# Antibody substitutions against a C2H2-type domain-containing protein

The target is a C2H2-type domain-containing protein from Methanomicrobiales, possibly a single domain of it.

Target sequence: MKAEQSDPKTHRPVVEIGTRESALCTICNVGTALERLHEVRKHVRGDHKRRLDDVAVVLRVVALEAQAMYAISDEEARAALRRERPGGG

Starting antibody Fv, with heavy (HC) and light (LC) chains each numbered sequentially: VH: QVQLQQSGPRLVRPSQTLSLTCAISGDSVSSRGSFWSWIRQSPSRGLEWLGRTYYGGSWRNYYAVSVKSRITVNPDTSRNQFTLQLNSVTPEDTALYYCAREDLDDFLSLYFQYWGQGTLVTVSS VL: QSALTQPASVSGSPGQSITISCTGTSSDVRDLADASWYQQHPDKAPKVLLYDVSKRPSGVSSRFSGSKSGNTASLTISGLQAEDQADYHCSSKDSSGLDVFGGGTKLTVL

Predicted structure:
């Protein structure tokens, strides 16, 4: 937990760059980007769908590299990609 | 349709460098989401992944610990191929060598979807 | 010495179902969530049957199915046919995130 570096006025934790937690945040952010791309994809013509699919591939490579850098398990990486939170709460 | 065609010598003397080439058709060696690997197979060791190269904004290489000190996997964009270079070979490097393309799926899995035809390399005096 | 252990051989009769196991240790493999399976006939390159534990690429028969429990991934072949006689290899990641293969399993169809 990295909350001791929070900005007092915003009360947001600071995630250190180059850590396992920052890699999980990267994977989570990729998951959000992929979700946004999927939603846009529903509303564009077929020729533009291929362009969006190419972007999705690049995003998945970014997530894969973050996972590999910190030996994150496949189950944990997939949970982060789906933005699943432990404990339901 | 992706095809991988291997070439290279079938006999290499001990202490020399084993060099193999994998020519790619139907894809680009620099294609994002395509991962280029070498794998070998022998009766004593089964299938053994050796290393990979891929383009992810820059060229990335990963190598098996067992060969890391002797191996290089190089892309060649001008010829659309990638090569294996294994230095200081011994008879224990005798094996059937495969190149392969790994595909990345929606859940970050890599799997060996396309394989070359195989090249049996004998390391012997 | 592979981080993934498979039985050396299994056998079955036509029409039966057989299961091939692929077991890793928690210290030697990540979690087998990306387990993949390859079929290899004599003198041919391996061909992917399953990836991501249970997903089949286009063109692979639904007779091939996969599952995972703990540190063991399993390939099940239902309705066994003579052409299923081949070597079967599992693959996943070691604890450092590098690819590893199991030792292979020879399936004999009796």
């Amino acid at each position: 937990m990295k909350a001791e570096q929070s900005d007092p006025k915003t009360h947001r934790p600071v995630v250190e760059i180059g850590t396992r937690e920052s890699a999980l945040c990267t994977i989570c952010n990729v998951g959000t980007a992929l979700e946004r791309l999927h939603e846009v994809r529903k509303h564009v013509r077929g020729d533009h769908k291929r362009r969006l699919d190419d972007v999705a591939v690049v995003l998945r490579v970014v997530a894969l590299e973050a996972q590999a850098m910190y030996a994150i398990s496949d189950e944990e990486a997939r949970a982060a990609l789906r933005r699943e939170r432990p404990g339901g709460g | 349709q992706v095809q991988l065609q291997q070439s290279g010598p079938r006999l290499v003397r001990p202490s020399q460098t084993l060099s193999l080439t994998c020519a790619i058709s139907g894809d680009s060696v620099s294609s994002r989401g395509s991962f280029w690997s070498w794998i070998r197979q022998s009766p004593s060791r089964g299938l053994e992944w050796l290393g990979r190269t891929y383009y992810g904004g820059s060229w990335r290489n990963y190598y098996a610990v067992s060969v890391k000190s002797r191996i290089t996997v190089n892309p060649d964009t001008s010829r659309n191929q990638f090569t294996l270079q294994l230095n200081s070979v011994t008879p224990e490097d005798t094996a059937l060598y495969y190149c392969a393309r790994e595909d990345l799926d929606d859940f970050l899995s890599l799997y060996f979807q396309y394989w070359g035809q195989g090249t049996l390399v004998t390391v012997s005096s | 010495q592979s981080a993934l252990t498979q039985p050396a051989s299994v056998s079955g009769s036509p029409g039966q179902s057989i299961t091939i196991s692929c077991t890793g240790t928690s210290s030697d493999v990540r979690d087998l969530a990306d387990a993949s399976w390859y079929q290899q006939h004599p003198d041919k390159a391996p061909k992917v049957l399953l990836y991501d534990v249970s997903k089949r690429p286009s063109g692979v028969s639904s007779r091939f199915s996969g599952s995972k429990s703990g540190n063991t991934a399993s390939l099940t072949i239902s309705g066994l046919q003579a052409e299923d006689q081949a070597d079967y290899h599992c693959s996943s990641k070691d604890s450092s995130g590098l690819d590893v293969f199991g030792g292979g399993t020879k399936l004999t169809v009796l």

All structures and outcomes here are computed predictions, not measurements.

## 1. HC Y54V and HC S109D

HC Tyr54, in CDR-H2, rests against the target's Glu65 and hydrogen-bonds to it. HC Ser109, in CDR-H3, hydrogen-bonds to target Arg78. Do these substitutions help predicted binding, hurt it, or leave it alone?

Result: They hurt badly, and the start remains the working design. The mutant cannot be placed reliably on the target. Valine lacks tyrosine's reach and hydroxyl, a plausible cost, but either substitution could be responsible.

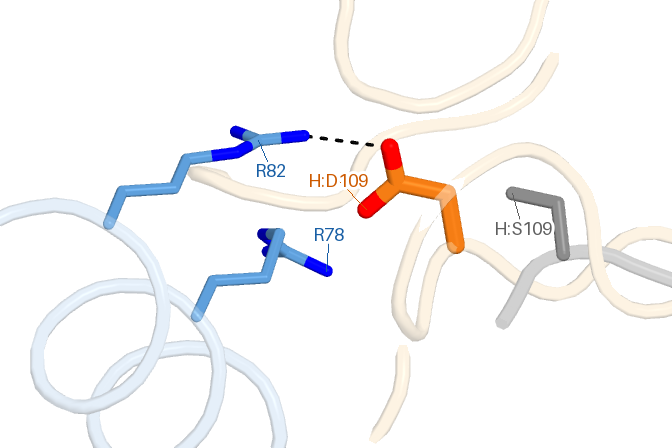
HC S109D is shown near target Arg78 and Arg82, with the old side chain gray, the new one orange and target residues blue. The close-ups each come from a single predicted structure, whose polar contacts are dashed; the description keeps to bonds found in a majority of the models.

## 2. HC G33Y

HC Gly33, in CDR-H1, only grazes target Val57 and Val61. Does a tyrosine here improve predicted binding over the working design?

Result: No, it declines sharply. No dependable bound structure emerges. Although the valines offer a hydrophobic surface, there may be no room for a ring, or the loop may need glycine's flexibility.

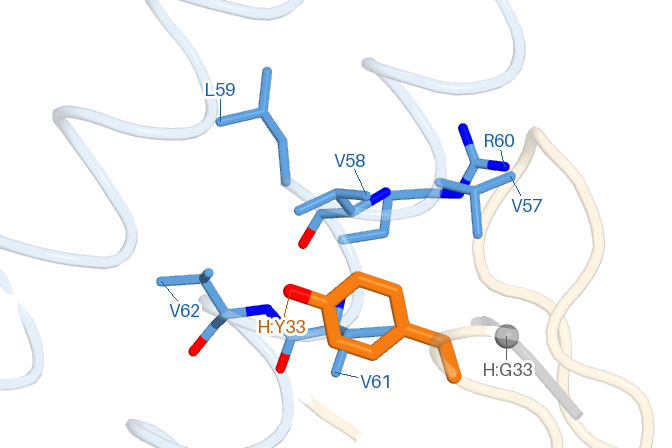
HC G33Y is overlaid on the earlier design's pose, beside target residues Val57 through Val62.

## 3. HC Y54R and HC L110G

HC Tyr54 hydrogen-bonds to target Glu65, while HC Leu110, in CDR-H3, just brushes target Leu64. Would dropping this mutant mean missing a better predicted binder?

Result: No, it fares far worse. Its placement is uncertain, so nothing supports a salt bridge from the new arginine to Glu65. Losing the aromatic ring or loosening CDR-H3 with glycine could each contribute.

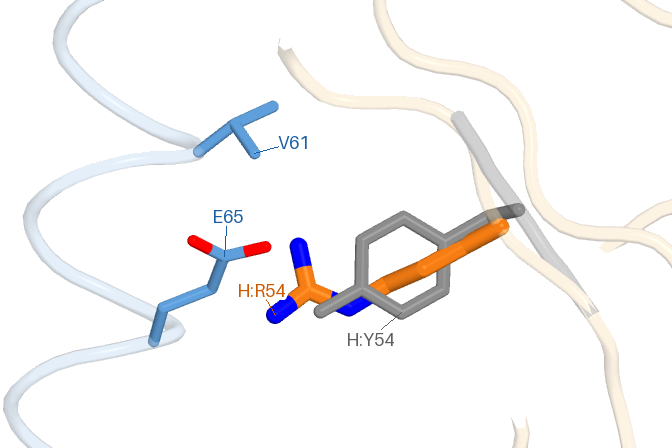
HC Y54R is overlaid on the earlier design's pose, near target Val61 and Glu65.

## 4. LC A33D and LC S95G

LC Ala33, in CDR-L1, touches target Asp74 and makes a backbone hydrogen bond to target Arg78. LC Ser95, in CDR-L3, has no consistent contact. Does the pair weaken or strengthen the modelled association?

Result: It weakens it greatly. The binding geometry is unresolved. A new carboxylate beside Asp74 may be repelled, though its effect cannot be separated from the glycine's.

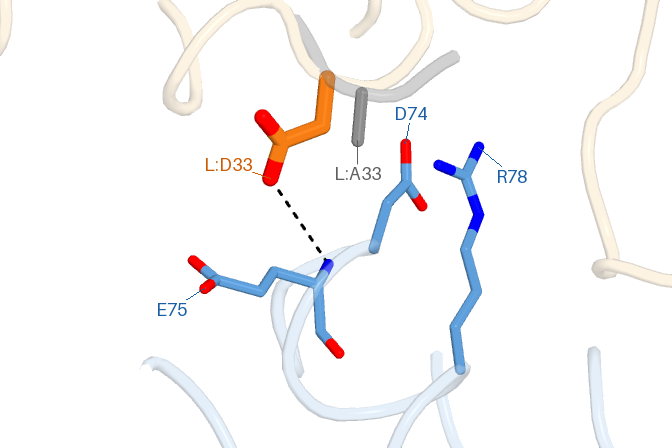
LC A33D is shown with target Asp74, Glu75 and Arg78.

## 5. HC L104F and LC D52E

HC Leu104, in CDR-H3, nestles against target Arg60, Val61 and Leu64. LC Asp52, in CDR-L2, forms a salt bridge with target Arg78. Is enlarging both predicted to be helpful, harmful or neutral?

Result: Very harmful. The prediction settles on no convincing complex. Hydrophobicity and charge are preserved, which suggests that size or shape matters at one or both sites.

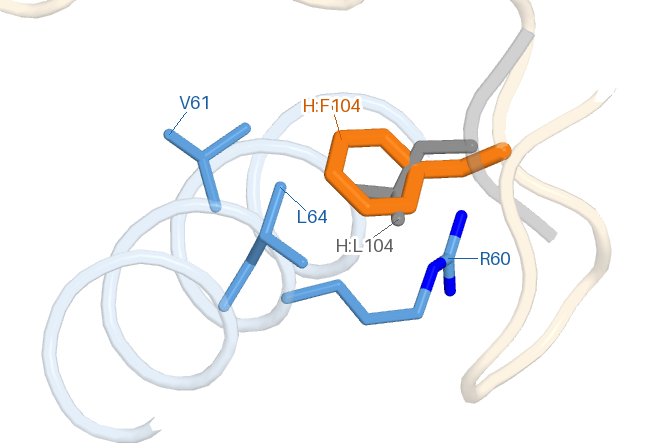
HC L104F is superimposed on the earlier design's pose, with target Arg60, Val61 and Leu64.

## 6. HC S109T

HC Ser109 hydrogen-bonds to target Arg78, and threonine also carries a hydroxyl. Does this version have better computed binding than the working design?

Result: No, it declines. The new contacts cannot be read reliably, but a methyl branch so near the backbone may crowd the loop or turn the hydroxyl away from Arg78.

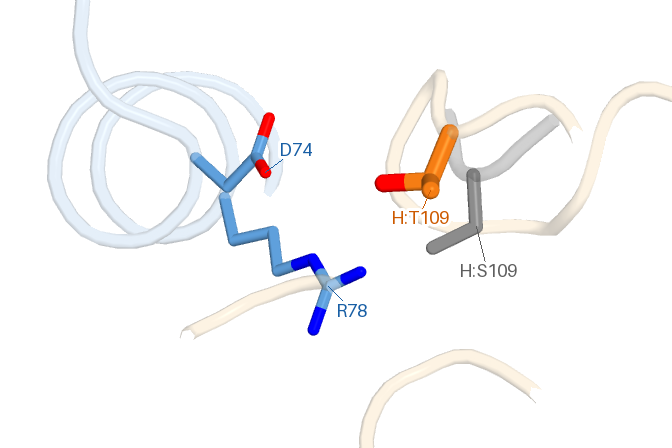
HC S109T is overlaid on the earlier design's pose, near target Asp74 and Arg78.

## 7. HC R60H

HC Arg60, in CDR-H2, forms a salt bridge with target Glu65. If we set the histidine mutant aside, do we lose a better predicted binder?

Result: No, it is much worse. No trustworthy docking arrangement appears. Histidine is shorter and mostly uncharged at neutral pH, so it probably cannot sustain the salt bridge.

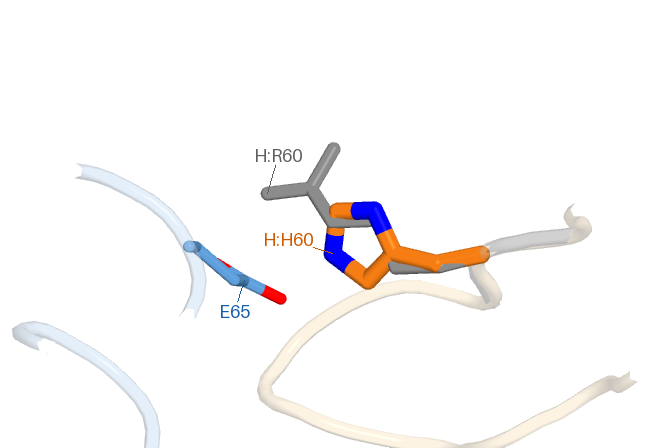
HC R60H is superimposed on the earlier design's pose, beside target Glu65.

## 8. HC F107N

HC Phe107, in CDR-H3, lies against target Arg78 and makes a backbone hydrogen bond to it. Does asparagine weaken or strengthen the predicted association?

Result: It strengthens it, and HC F107N joins the working design. Asparagine keeps both interactions, while HC Asp106 trades its salt bridge with target Arg60 for packing. The ring seems dispensable, and a small polar group may suit this charged surface, though the contacts do not clearly explain the gain.

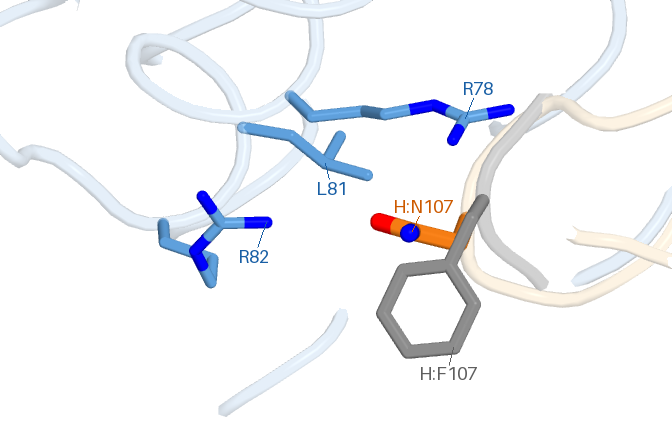
HC F107N is shown with target Arg78, Leu81 and Arg82.

## 9. HC Y54H and HC N107D

HC Tyr54 packs against and hydrogen-bonds to target Glu65, and HC Asn107 holds target Arg78. In the prediction, does this pair help, hurt or make no difference?

Result: It hurts severely. HC Asp107 retains the Arg78 contacts and adds a salt bridge to target Arg82, but HC His54 scarcely reaches Val61 and Glu65. HC Arg32 also leaves target Val58. Losing tyrosine's grip may outweigh the added attraction, although neither substitution is tested alone.

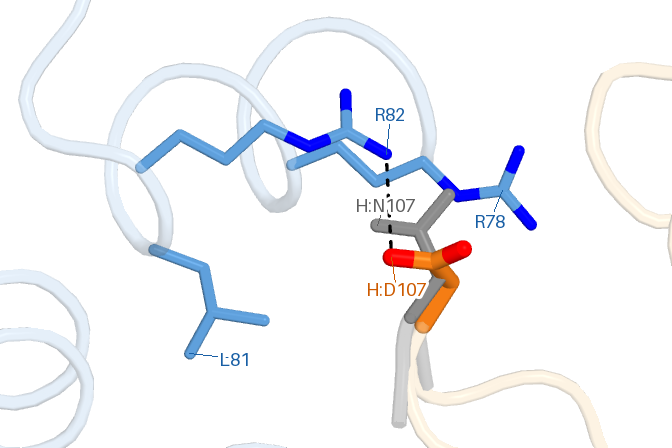
HC N107D appears beside target Arg78, Leu81 and Arg82.

## 10. HC G33W and LC D31A

HC Gly33 skims target Val57 and Val61. LC Asp31, in CDR-L1, hydrogen-bonds to the backbone of target Asp74 and Glu75 despite sharing their charge. Does modelled binding improve with these substitutions?

Result: No, it falls steeply. The mutant has no well-defined position on the target. Tryptophan may crowd the site, as suspected for tyrosine, while alanine removes hydrogen bonding along with any repulsion.

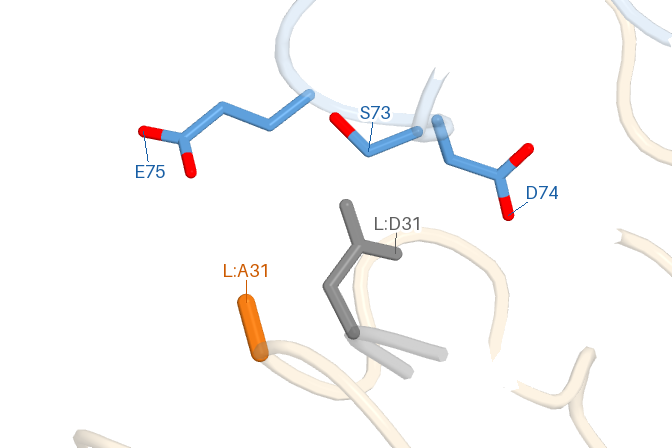
LC D31A is shown with target Ser73, Asp74 and Glu75.

## 11. HC R32I

HC Arg32, in CDR-H1, leans on target Val58. Would leaving out the isoleucine mutant cost us a better predicted binder?

Result: No, it performs about the same, and the working design keeps arginine. Isoleucine touches both Val58 and Val61, while HC Asp105 loses a backbone hydrogen bond to target Arg60. The gain and loss may cancel.

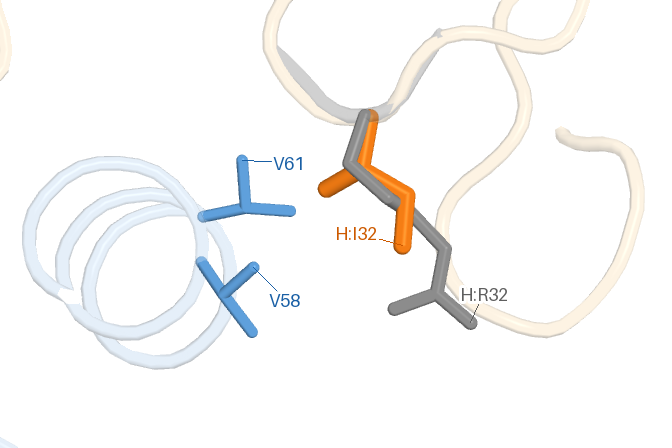
HC R32I is shown near target Val58 and Val61, with the old binder laid onto the new pose.

## 12. HC G56F and LC D34S

HC Gly56, in CDR-H2, hardly contacts target Glu65. LC Asp34, in CDR-L1, sits against the like-charged target Asp74. Is the computed association weaker or stronger after these substitutions?

Result: Stronger, and both enter the working design. HC Phe56 covers target Val58, Val61 and Val62, and LC Ser34 hydrogen-bonds to Asp74. Burying a hydrophobic helix face and replacing repulsion with a hydrogen bond are both plausible benefits, and their shares are unknown.

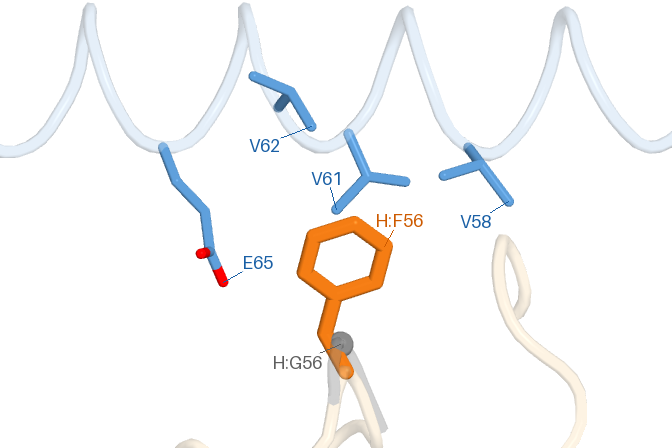
HC G56F is shown with target Val58, Val61, Val62 and Glu65.

## 13. HC R32I and LC A33Y

HC Arg32 touches target Val58. LC Ala33 now lies against target Asp74, Glu75 and Arg78, keeping its backbone hydrogen bond to Arg78. Should we expect this pair to help binding, hurt it or be neutral?

Result: It helps in the prediction, and both substitutions are carried forward. Each new residue keeps its predecessor's partners, and HC Phe56 gains contact with target Glu65. Tyrosine may cover the same surface more fully. The earlier neutrality of HC R32I points that way, but it comes from a different background.

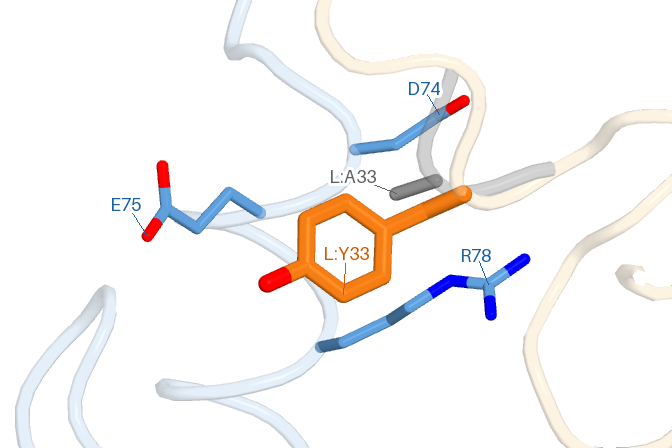
LC A33Y appears beside target Asp74, Glu75 and Arg78.

## 14. LC D31Y and LC D52W

LC Asp31 touches target Asp74 and hydrogen-bonds to the backbone of Glu75, while LC Asp52 pairs with target Arg78. Do aromatic replacements improve predicted binding?

Result: No, it declines. LC Tyr31 only grazes the target from Ala71 to Asp74, and LC Trp52 meets Asp74 and Arg78 without a salt bridge. LC Arg30 loses its bridge to Asp74, and LC Tyr33 its backbone bond to Arg78. The added bulk apparently cannot repay these polar losses.

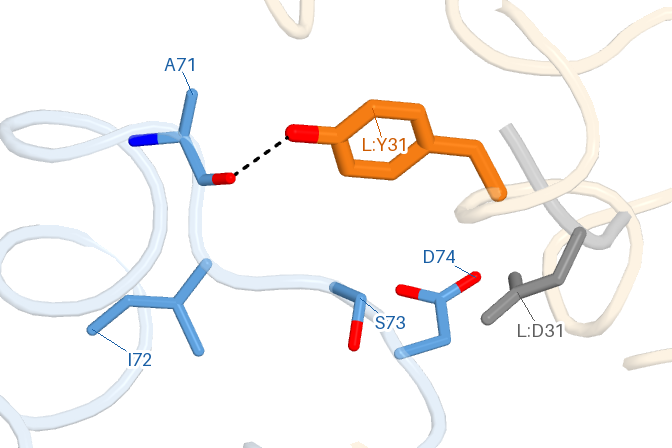
LC D31Y is shown near target Ala71, Ile72, Ser73 and Asp74, with the old binder laid onto the new pose.

## 15. HC L108F and HC S109K

In CDR-H3, HC Leu108 fits against target Arg60, Ala63 and Leu81, and HC Ser109 hydrogen-bonds to target Arg78. Would discarding this mutant mean overlooking a better predicted binder?

Result: No, it is worse. Phenylalanine additionally reaches target Leu64, Gln67 and Ala77, and lysine swaps the Arg78 bond for a salt bridge to target Asp74. However, HC Leu104 loses Leu64 and LC Arg30 loses its bridge to Asp74. The newcomers may simply compete with their neighbours for partners.

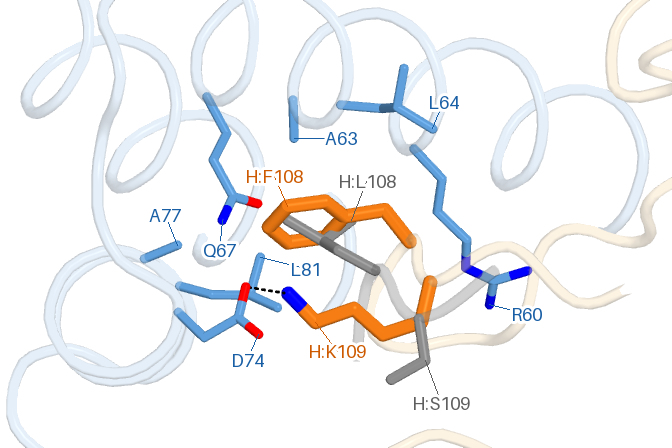
HC L108F and HC S109K are shown with target Arg60, Ala63, Leu64, Gln67, Asp74, Ala77 and Leu81.

## 16. HC F56W and LC D31R

HC Phe56 covers target Val58, Val61, Val62 and Glu65, while LC Asp31 contacts target Asp74 and the Glu75 backbone. Does this mutant weaken or strengthen the modelled association?

Result: It weakens it. Tryptophan keeps the same partners, but arginine finds no lasting contact despite the nearby acids. LC Tyr33 gains a hydrogen bond to Glu75, while LC Arg30 and LC Ser34 lose their bonds to Asp74. A disturbed CDR-L1 seems likely, though tryptophan may contribute.

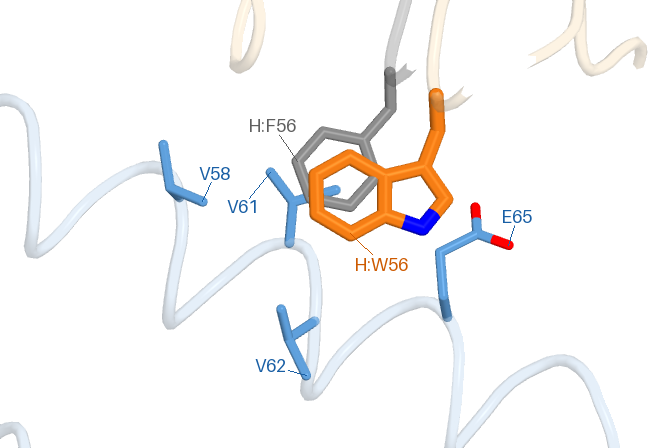
HC F56W appears beside target Val58, Val61, Val62 and Glu65.

## 17. HC Y54R and HC L108P

HC Tyr54 engages target Glu65, and HC Leu108 rests on target Arg60, Ala63 and Leu81. Is the predicted effect of this pair helpful, harmful or neutral?

Result: Very harmful, so the working design stands. The complex is too uncertain to interpret. Arginine removes the ring, and proline may distort CDR-H3 while giving up leucine's packing.

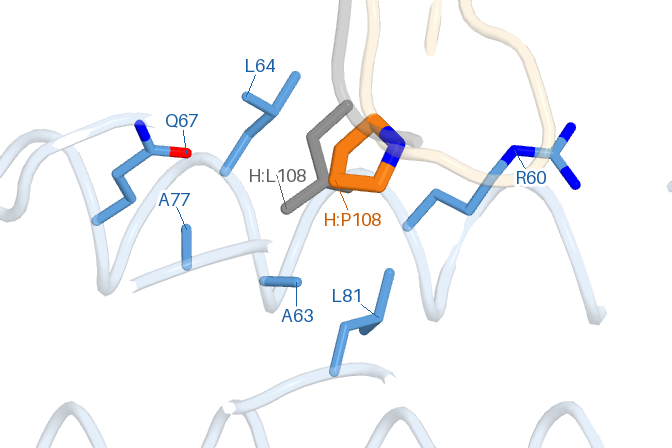
HC L108P is shown with target Arg60, Ala63, Leu64, Gln67, Ala77 and Leu81.

## What the predictions favor

The best design carries HC R32I, G56F and F107N with LC A33Y and D34S. It is predicted to bind far better than the start, with a confidently modelled interface.

Final sequence: VH: QVQLQQSGPRLVRPSQTLSLTCAISGDSVSSIGSFWSWIRQSPSRGLEWLGRTYYFGSWRNYYAVSVKSRITVNPDTSRNQFTLQLNSVTPEDTALYYCAREDLDDNLSLYFQYWGQGTLVTVSS VL: QSALTQPASVSGSPGQSITISCTGTSSDVRDLYSASWYQQHPDKAPKVLLYDVSKRPSGVSSRFSGSKSGNTASLTISGLQAEDQADYHCSSKDSSGLDVFGGGTKLTVL

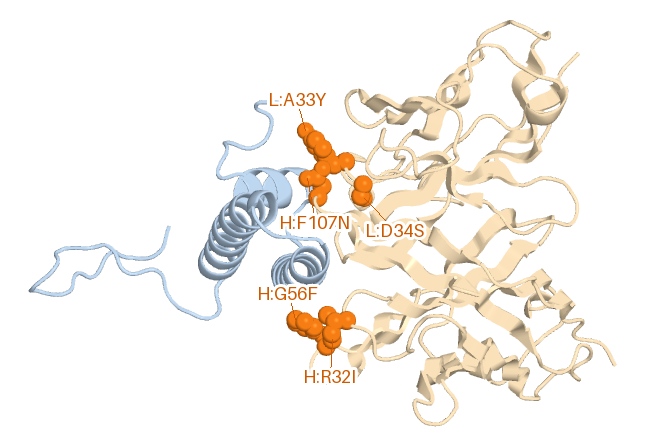
The final complex shows the target in pale blue and the binder in pale orange, with side chains that differ from the start as orange spheres.

Along the target helix from Val58 to Glu65, the predictions favor hydrophobic cover from HC Phe35, Phe56, Leu104 and Leu108, with isoleucine or arginine tolerated at HC position 32. Target Glu65 is best served by the ring and hydroxyl of HC Tyr54 and the long, positive HC Arg60.

Around target Arg78, they favor a short acid at LC Asp52, a small hydroxyl at HC Ser109, and packing with backbone hydrogen bonds from LC Tyr33 and HC Asn107, which also bonds to target Arg82 in the final model. Target Asp74 takes positive or neutral polar partners in LC Arg30, Lys93 and Ser34. LC Asp31 appears worth keeping for its bond to the target backbone, despite its charge.

The predictions disfavor bulk at HC Gly33, histidine at HC Arg60 and even threonine at HC Ser109. On the weaker evidence of paired substitutions, they also caution against replacing HC Tyr54, adding an acid beside target Asp74, or gaining new contacts at the expense of established ones.